Mutations in a nanobody directed at a Mesorhizobium DUF982 protein

The surface covered by the nanobody lay on a DUF982 domain-containing protein from Mesorhizobium. It consisted mainly of one helical face, where alanines and isoleucines sat beside a lysine, together with the loop that followed. All structures and outcomes described here came from prediction, not measurement, and real binding may differ.

Target sequence: MGAFSPLQIRLLDDKSISVSSICEAEQALLGQWPNKRAAVHRDACRLIAAAKDGTCNPAIAFAAFKAAAIEQRLLQPTSKSSALRMLNNVTKDLEA

Starting nanobody sequence: EVQLVESGGGLVQAGGSLRLSCVASGIFIGNDSMAWYRQPPGNERDWVATIVEEITFYADSVKGRFTVSRDNAKNTLYLQMNSLEPEDTATYYCWDFDNDIWGQGTLVTVSS

Co-folded model of the target and the binder:
């Protein structure tokens, strides 16, 4: 189903989405991004569309999407960071 | 225990080159998504470049002049900066996105 490790994206409208496929990346790129004129956002859009058409390696297109999300600070820390946050919350409860 | 340490910054004339290093301790960074950011004096931290699965992406202002690479044997990320301009003056930071760890930064000053 998802061909890629999931990315947790928080858009400007505070919508949180999990992206793990070319289709989901395409949908996320249509959302509320801070700067749709940035070269890295435009490149992501172009490469994602090319991957859907079979003219671009999906891995390259997904990497472009991830780079765009990082550049605009929409990408939450990885699932490793999410697991660590859950562990930290339990630790804080024990310390209280 | 886990840290990223940048080095290689300094004073250089416009048109010159520098190579920055980001050495990781306590984690292996060879498979991580990594980025370079810079903070010009008195300004916000700006994105410079990102490496994802060995694919590199650059800000428009540095494209064609800067190159990201890494050496997994040395657990080190590099930023090769060529054709430096005074506007490149900043403290440069590396960031391991997957572990959410920042380095402490290295200052680059480009004189005219």
């Amino acid at each position: 189903m998802g061909a890629f490790s999931p990315l947790q994206i928080r858009l400007l409208d505070d919508k949180s989405i999990s992206v793990s496929s070319i289709c989901e990346a395409e949908q996320a790129l249509l959302g509320q991004w801070p700067n749709k004129r940035a070269a890295v956002h435009r490149d992501a859009c172009r490469l994602i569309a090319a991957a859907k058409d079979g003219t671009c390696n999906p891995a390259i297109a997904f990497a472009a999407f991830k780079a765009a999300a990082i550049e605009q600070r929409l990408l939450q820390p990885t699932s490793k960071s999410s697991a660590l946050r859950m562990l930290n919350n339990v630790t804080k409860d024990l310390e209280a | 225990e886990v840290q990223l340490v940048e080095s290689g910054g300094g004073l250089v004339q416009a048109g010159g080159s520098l190579r920055l290093s980001c050495v990781a301790s306590g984690i292996f960074i060879g498979n991580d998504s990594m980025a370079w950011y810079r903070q010009p004096p008195g300004n916000e931290r700006d994105w410079v470049a990102t490496i994802v699965e060995e694919i590199t992406f650059y800000a428009d202002s540095v494209k064609g002049r800067f190159t990201v690479s890494r050496d997994n044997a040395k657990n080190t990320l590099y930023l090769q900066m060529n054709s430096l301009e005074p506007e490149d003056t900043a403290t440069y930071y590396c960031w391991d996105f997957d572990n959410d760890i920042w380095g402490q930064g290295t200052l680059v000053t480009v004189s005219s």

Residues were numbered sequentially along each chain, without an antibody numbering scheme. Each step was made on the current lead, initially the starting nanobody, and compared with it.

Step 1. Thr50Trp enlarged a binder CDR2 residue that had rested against target Ala67. The predicted verdict was an impaired binder, and the mutation was dropped. Trp50 found no stable contact, the nanobody shifted, and binder Trp47, Val52 and Phe97 lost touch with target Glu71, Lys66 and Gln76, respectively. The indole was probably too large to fit against the helix here.

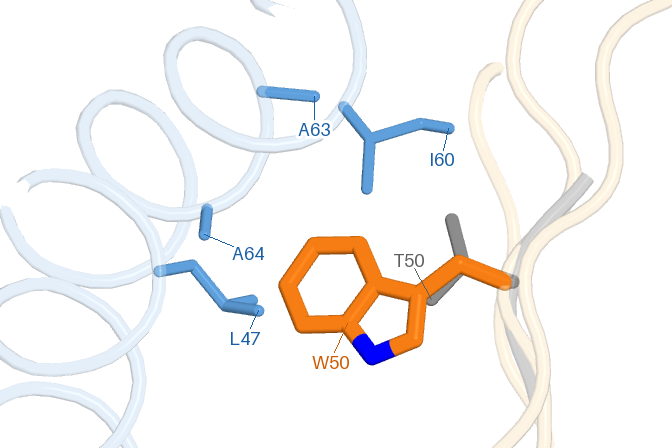
Thr50Trp near target Ile60, Ala63 and Ala64, with the old binder laid onto the new pose (old side chain gray, new side chain orange, target residues blue). Only one of the repeated predictions is pictured each time, with dashes for its possible hydrogen bonds; the text follows the consensus of the predictions, so the two can differ.

Step 2. Ile55Leu, Phe57Leu and Phe97Tyr were tried together. Binder Ile55 had touched target Ile60 and Ala63, Phe57 had covered Ala63, Ala64 and Ala67, and Phe97 in CDR3 had lain against Lys66, Ile70, Leu75, Gln76 and Pro77. Modelled binding dropped, and the lead was unchanged. The variant could not be placed reliably on the target. Reshaping three hydrophobic contacts may have spoiled the fit, but their effects could not be separated.

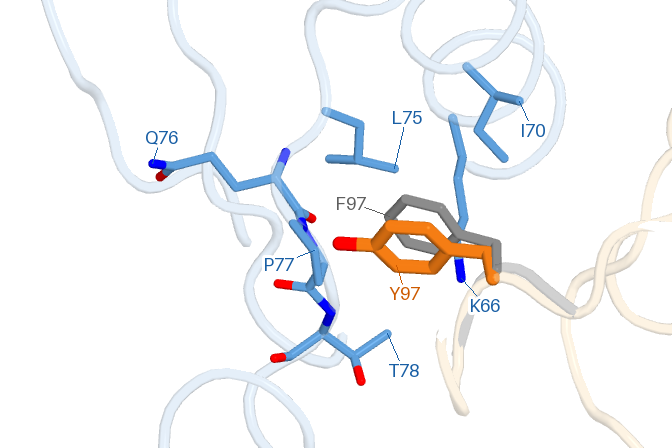
Phe97Tyr, with the variant laid onto the earlier pose, beside target Lys66, Ile70, Leu75 and Pro77.

Step 3. Val52Ile and Ile55Thr altered two CDR2 residues, of which Val52 had contacted target Ala63 and Lys66, and Ile55 had contacted Ile60 and Ala63. As a result, much predicted affinity was lost, and neither was kept. No dependable binding geometry emerged. An extra carbon at 52 could have crowded the helix, or the smaller, polar threonine could have covered Ile60 poorly.

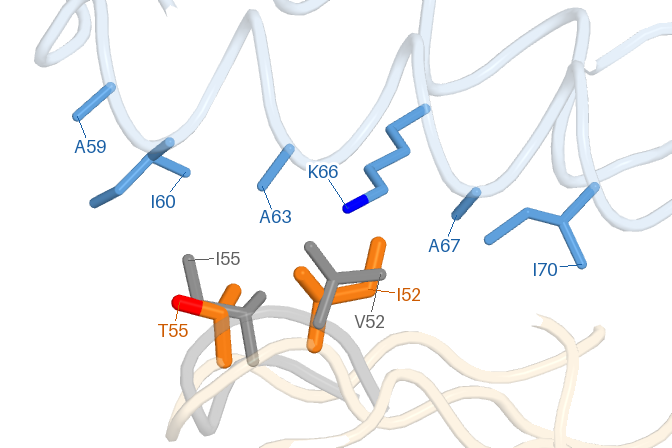
Val52Ile and Ile55Thr with target Ile60, Ala63 and Lys66.

Step 4. Phe57Tyr added a hydroxyl to the ring over target Ala63, Ala64 and Ala67, while Asp98Ser removed a CDR3 salt bridge to target Lys66. The variant's computed binding fell far short of the current lead's, and it was set aside. Its position on the target was uncertain. A hydroxyl among alanine methyl groups and the loss of a charge pair were both plausible causes.

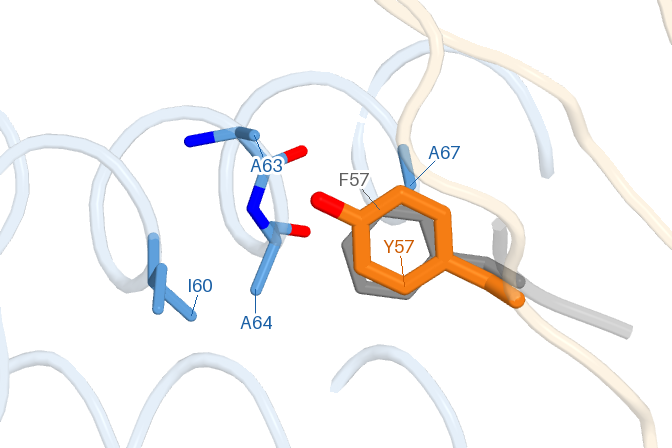
Phe57Tyr with target Ile60, Ala63, Ala64 and Ala67.

Step 5. Val52Glu and Phe97Asn put polar side chains where binder Val52 had met target Ala63 and Lys66, and where Phe97 had spanned Lys66, Ile70 and the following loop. The verdict was a severely impaired binder in the prediction, so the lead stood. No convincing complex formed. Two nonpolar contacts had been given up at once, and glutamate may have been costly to bury against Ala63.

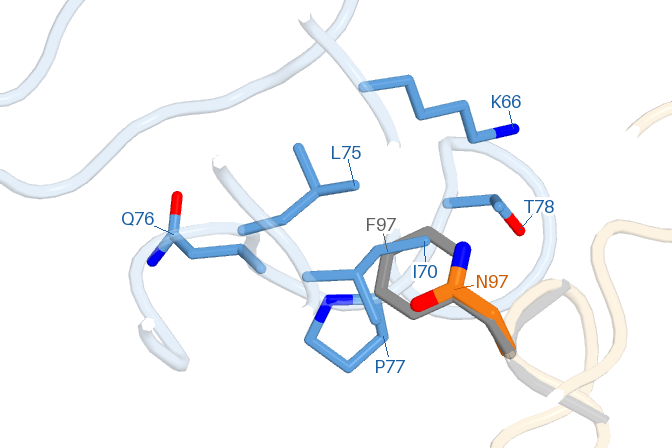
Phe97Asn, with the variant laid onto the earlier pose, near target Lys66, Ile70, Leu75 and Pro77.

Step 6. Ser33Phe was tried alone, replacing a CDR1 serine that had hydrogen-bonded to target Lys66. Modelled binding dropped sharply, and the mutation was discarded. The nanobody had no well-defined placement. A phenyl ring could not accept the lysine's hydrogen bond and probably crowded the site as well.

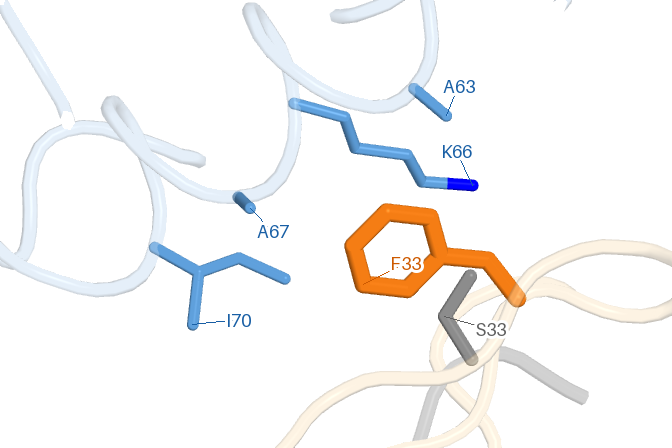
Ser33Phe with target Ala63, Lys66, Ala67 and Ile70.

Step 7. Ser33Asp placed a negative charge on the same hydrogen-bonding partner of target Lys66. Predicted affinity was gained, and this variant became the current lead. Asp33 formed a salt bridge with Lys66, which binder Phe97 and Asp98 released as the pose shifted. Binder Val52 reached target Ala67, and binder Asp60 paired with target Arg42. A short carboxylate apparently suited the lysine better than a neutral hydroxyl did.

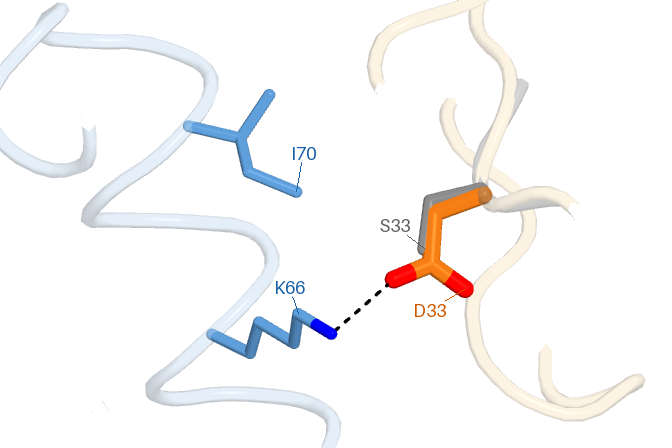
Ser33Asp with target Lys66 and Ile70, the old binder laid onto the new pose.

Step 8. Phe57Leu and Phe97Leu removed two binder rings, the first from target Ala63, Ala64 and Ala67 and the second from Ile70, Leu75, Gln76 and Pro77. The variant was predicted to underperform the current lead by a wide margin and was not retained. Its docking was unresolved. Leucine may have covered the flat alanine patch less well than phenylalanine, although here, as in step 2, position 97 had changed too.

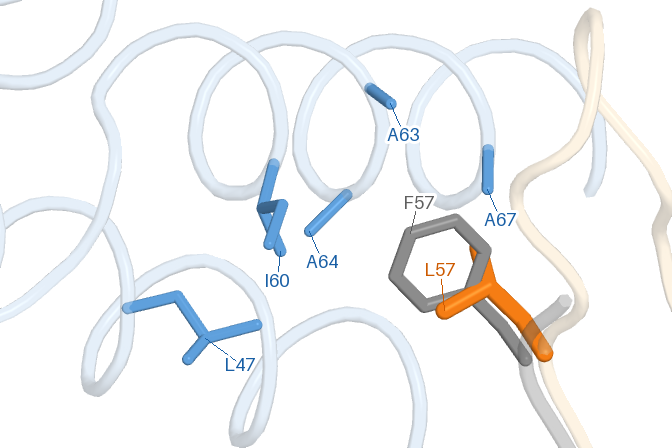
Phe57Leu, with the variant laid onto the earlier pose, near target Ile60, Ala63, Ala64 and Ala67.

Step 9. Asp32Glu lengthened a CDR1 residue that had no persistent contact with the target. The computed verdict was a greatly impaired binder, and the lead kept Asp32. Glu32 likewise made no lasting contact, while binder Asp100 left target Pro77. These small differences did not explain so large an effect.

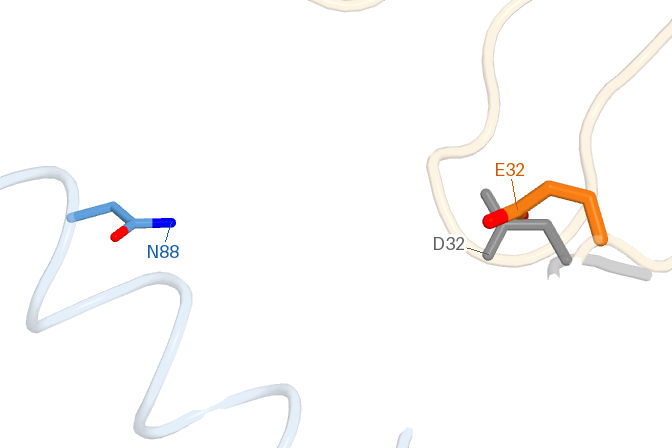
Asp32Glu with target Asn88.

Step 10. Ile27Tyr and Asp98Glu were tried next. Binder Ile27 in CDR1 had made no regular target contact, and Asp98 now only grazed target Pro77 and Ser81. Modelled binding held about steady, and neither mutation was carried forward. Tyr27 stayed out of the interface, whereas the longer Glu98 formed a salt bridge with target Lys66. That bridge may have added little because binder Asp33 already served the lysine.

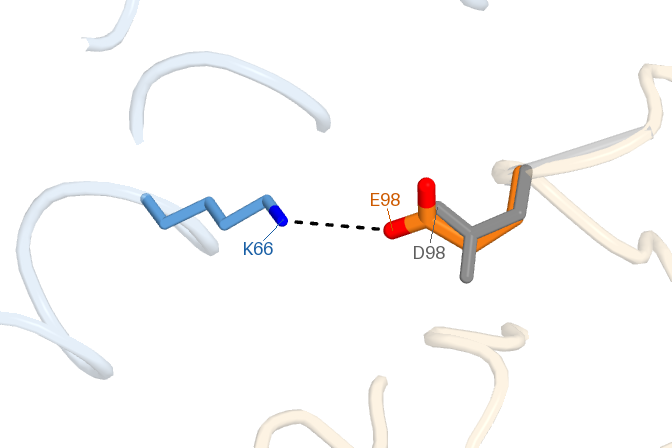
Asp98Glu with target Lys66, the old binder laid onto the new pose.

Step 11. Ile55Trp and Asn99Tyr introduced two aromatic side chains. Binder Ile55 had lain against target Ile60 and Ala63, and Asn99 in CDR3 had merely brushed Arg85. The pair brought a gain in predicted affinity, and both entered the lead. Trp55 kept the same partners, and Tyr99 settled against target Lys80 and Leu84. Binder Val2 also met Leu84, Asp32 paired with Lys80, and Asp98 made a backbone hydrogen bond with Ser81, although Val52 left Lys66. The broader contact surface probably helped, but neither mutation could be credited alone.

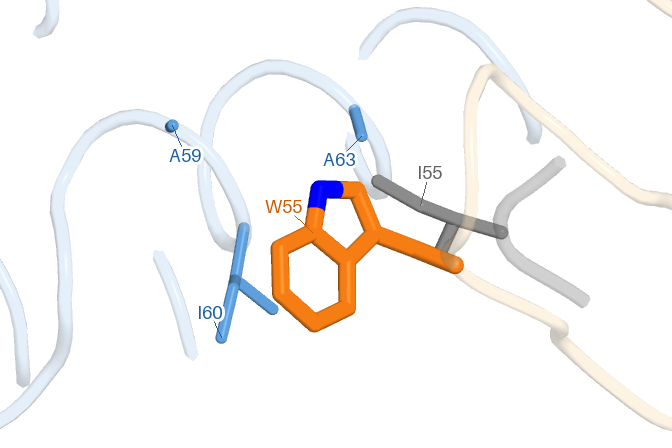
Ile55Trp with target Ala59, Ile60 and Ala63.

Step 12. Phe97Glu exchanged the binder ring on target Ile70 and Leu75 for an acid. The variant's expected binding underperformed that of the current lead, which stayed in place. Glu97 touched Leu75 and formed a salt bridge with target Lys66, but no longer covered Ile70. The bridges from binder Asp32 to target Lys80 and from binder Asp60 to target Arg42 disappeared. Binder Tyr37 gained a hydrogen bond to the Ile70 backbone, yet the new polar contacts apparently did not repay these losses.

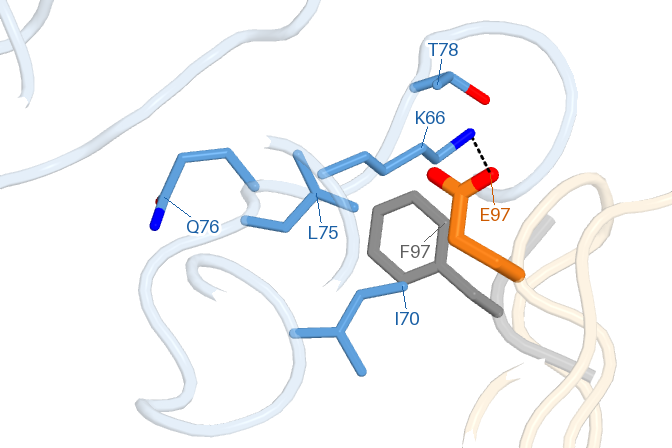
Phe97Glu with target Lys66, Ile70 and Leu75.

Step 13. Thr50Leu was combined with Phe97Glu, at binder positions that had contacted target Ala67 and target Ile70 and Leu75, respectively. The predicted verdict was an improved binder, and both mutations were adopted. Leu50 lay across Lys66, Ala67 and Ile70, and Glu97 again paired with Lys66. In the shifted pose, binder framework residues Glu44 and Asp46 formed salt bridges with target Arg73, and the Arg45 backbone hydrogen-bonded to it, while contacts with target Val40, Lys80 and Leu84 were lost. Only Leu50 distinguished this variant from that of step 12, so it made the difference in the presence of Glu97, perhaps by restoring cover on Ile70.

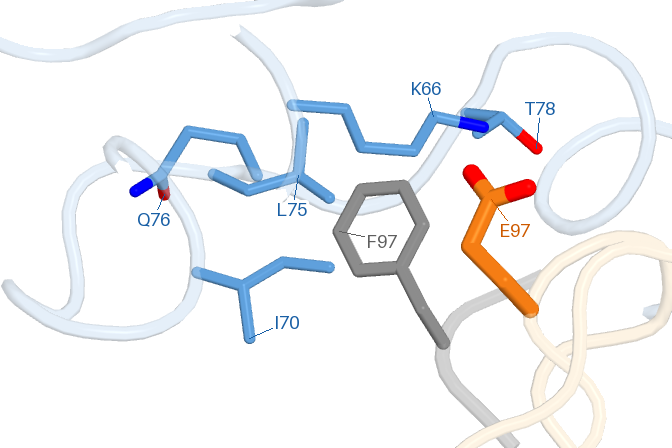
Phe97Glu with target Lys66, Ile70, Leu75 and Gln76.

Step 14. Asp32Glu, Tyr58Phe and Asp100Asn were tried together. Binder Asp32 again lacked a stable partner, Tyr58 in CDR2 skimmed target Val40, and Asp100 in CDR3 held a salt bridge with target Arg85. Modelled binding rose, and all three were carried forward. Glu32 remained unengaged and Phe58 still only skimmed Val40. Asn100 rested on target Pro77 in place of the bridge, and binder Glu97 packed against Lys66. The contacts offered no clear explanation, but the cost of Asp32Glu in step 9 evidently depended on its background.

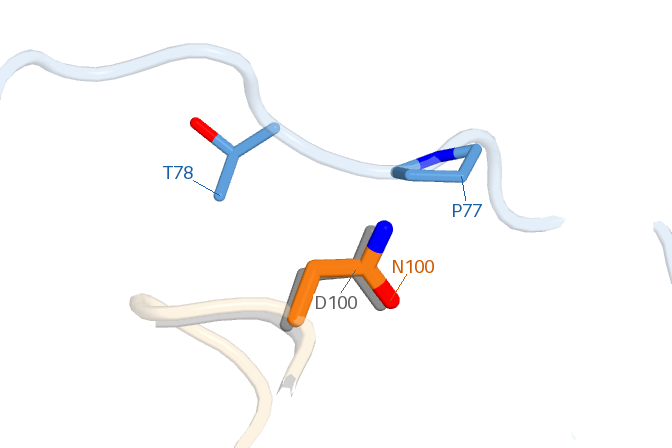
Asp100Asn with target Pro77 and Thr78, the old binder laid onto the new pose.

Step 15. Leu50Ile, Glu97Asp and Asn100Ser were introduced. Binder Leu50 had covered target Lys66, Ala67 and Ile70, Glu97 had bridged to Lys66 and touched Leu75, and Asn100 had contacted Pro77. Predicted affinity was lost to a large degree, and the lead was retained. Ile50 kept only Ala67 and Ile70. Asp97 traded its bridge for contact with Ile70 and a backbone hydrogen bond to target Arg85, which Ser100 scarcely touched. The nanobody shifted, binder Arg45 and Asp46 released target Arg73, and binder Glu1 approached the like-charged target Glu95. Reduced reach toward Lys66 was a possible cause, though no mutation was isolated.

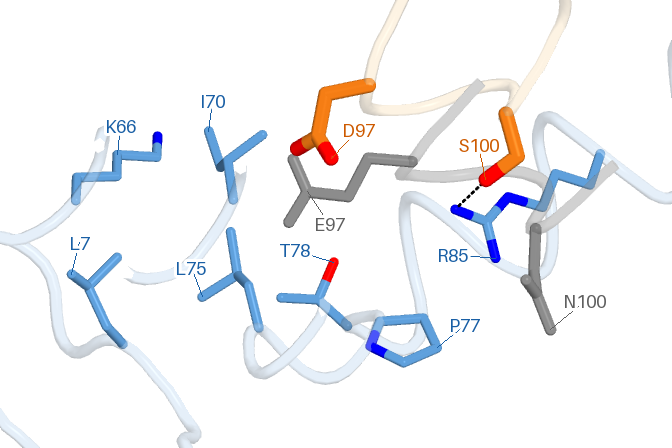
Glu97Asp and Asn100Ser with target Lys66, Ile70, Pro77 and Arg85.

Step 16. Leu50Val and Asn100Ser shortened the binder residues on target Lys66, Ala67 and Ile70 and on target Pro77, respectively. The variant's computed binding trailed that of the current lead, and it was not adopted. Val50 touched only Ala67, and Ser100 moved to target Arg85. As the pose changed, binder Trp47 left Ala67 and Ile70, and Asp46 lost its bridge to Arg73. Valine was probably too short to span the helix face, but Asn100Ser, shared with step 15, could also have contributed.

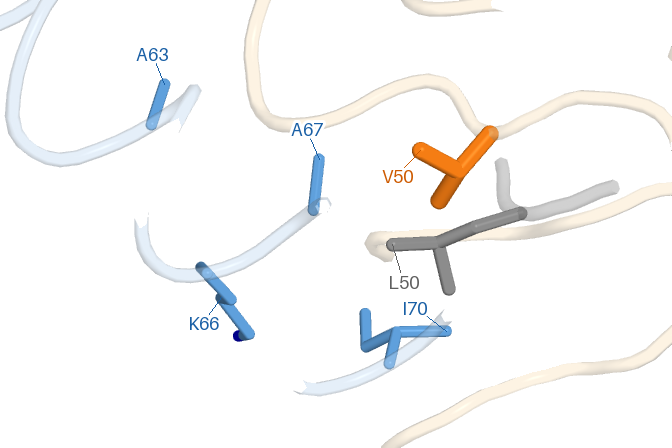
Leu50Val with target Ala63, Lys66, Ala67 and Ile70.

The best design overall was that of step 14, carrying Asp32Glu, Ser33Asp, Thr50Leu, Ile55Trp, Tyr58Phe, Phe97Glu, Asn99Tyr and Asp100Asn. It was predicted to bind far better than the starting nanobody, with a confidently modelled interface.

Final nanobody sequence: EVQLVESGGGLVQAGGSLRLSCVASGIFIGNEDMAWYRQPPGNERDWVALIVEEWTFFADSVKGRFTVSRDNAKNTLYLQMNSLEPEDTATYYCWDEDYNIWGQGTLVTVSS

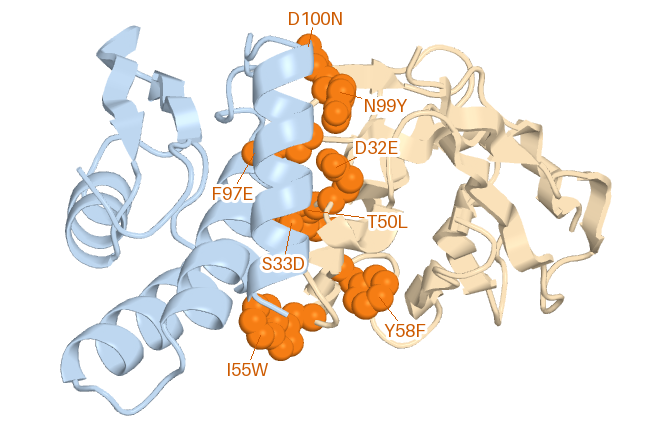
The final complex, with the target in pale blue, the binder in pale orange and the side chains that differ from the start as orange spheres.

Taken together, the predictions favored hydrophobic cover along the target helix from Ala59 to Ile70. This came from binder Trp55 on Ala59 and Ile60, Val52 on Ala63, Phe57 over the alanine patch, and Trp47, Leu50 and Trp95 around Ile70. They also favored acids facing the target's basic residues: Asp33 and Glu97 at Lys66, Glu44 and Asp46 at Arg73, and Asp98 at Lys80. Binder Tyr99 and Asn100 completed the interface at target Arg85 and Pro77.

The predictions disfavored bulky aromatics at binder positions 33 and 50, and glutamate at 97 without the accompanying Leu50. Variants that replaced Val52 or Phe57, put a β-branched residue in place of Leu50, or shortened Glu97 or Asn100 also fared worse, although each carried more than one mutation. An added salt bridge did not guarantee a predicted gain, and the favored designs combined charge pairing at Lys66 with close nonpolar packing on the helix.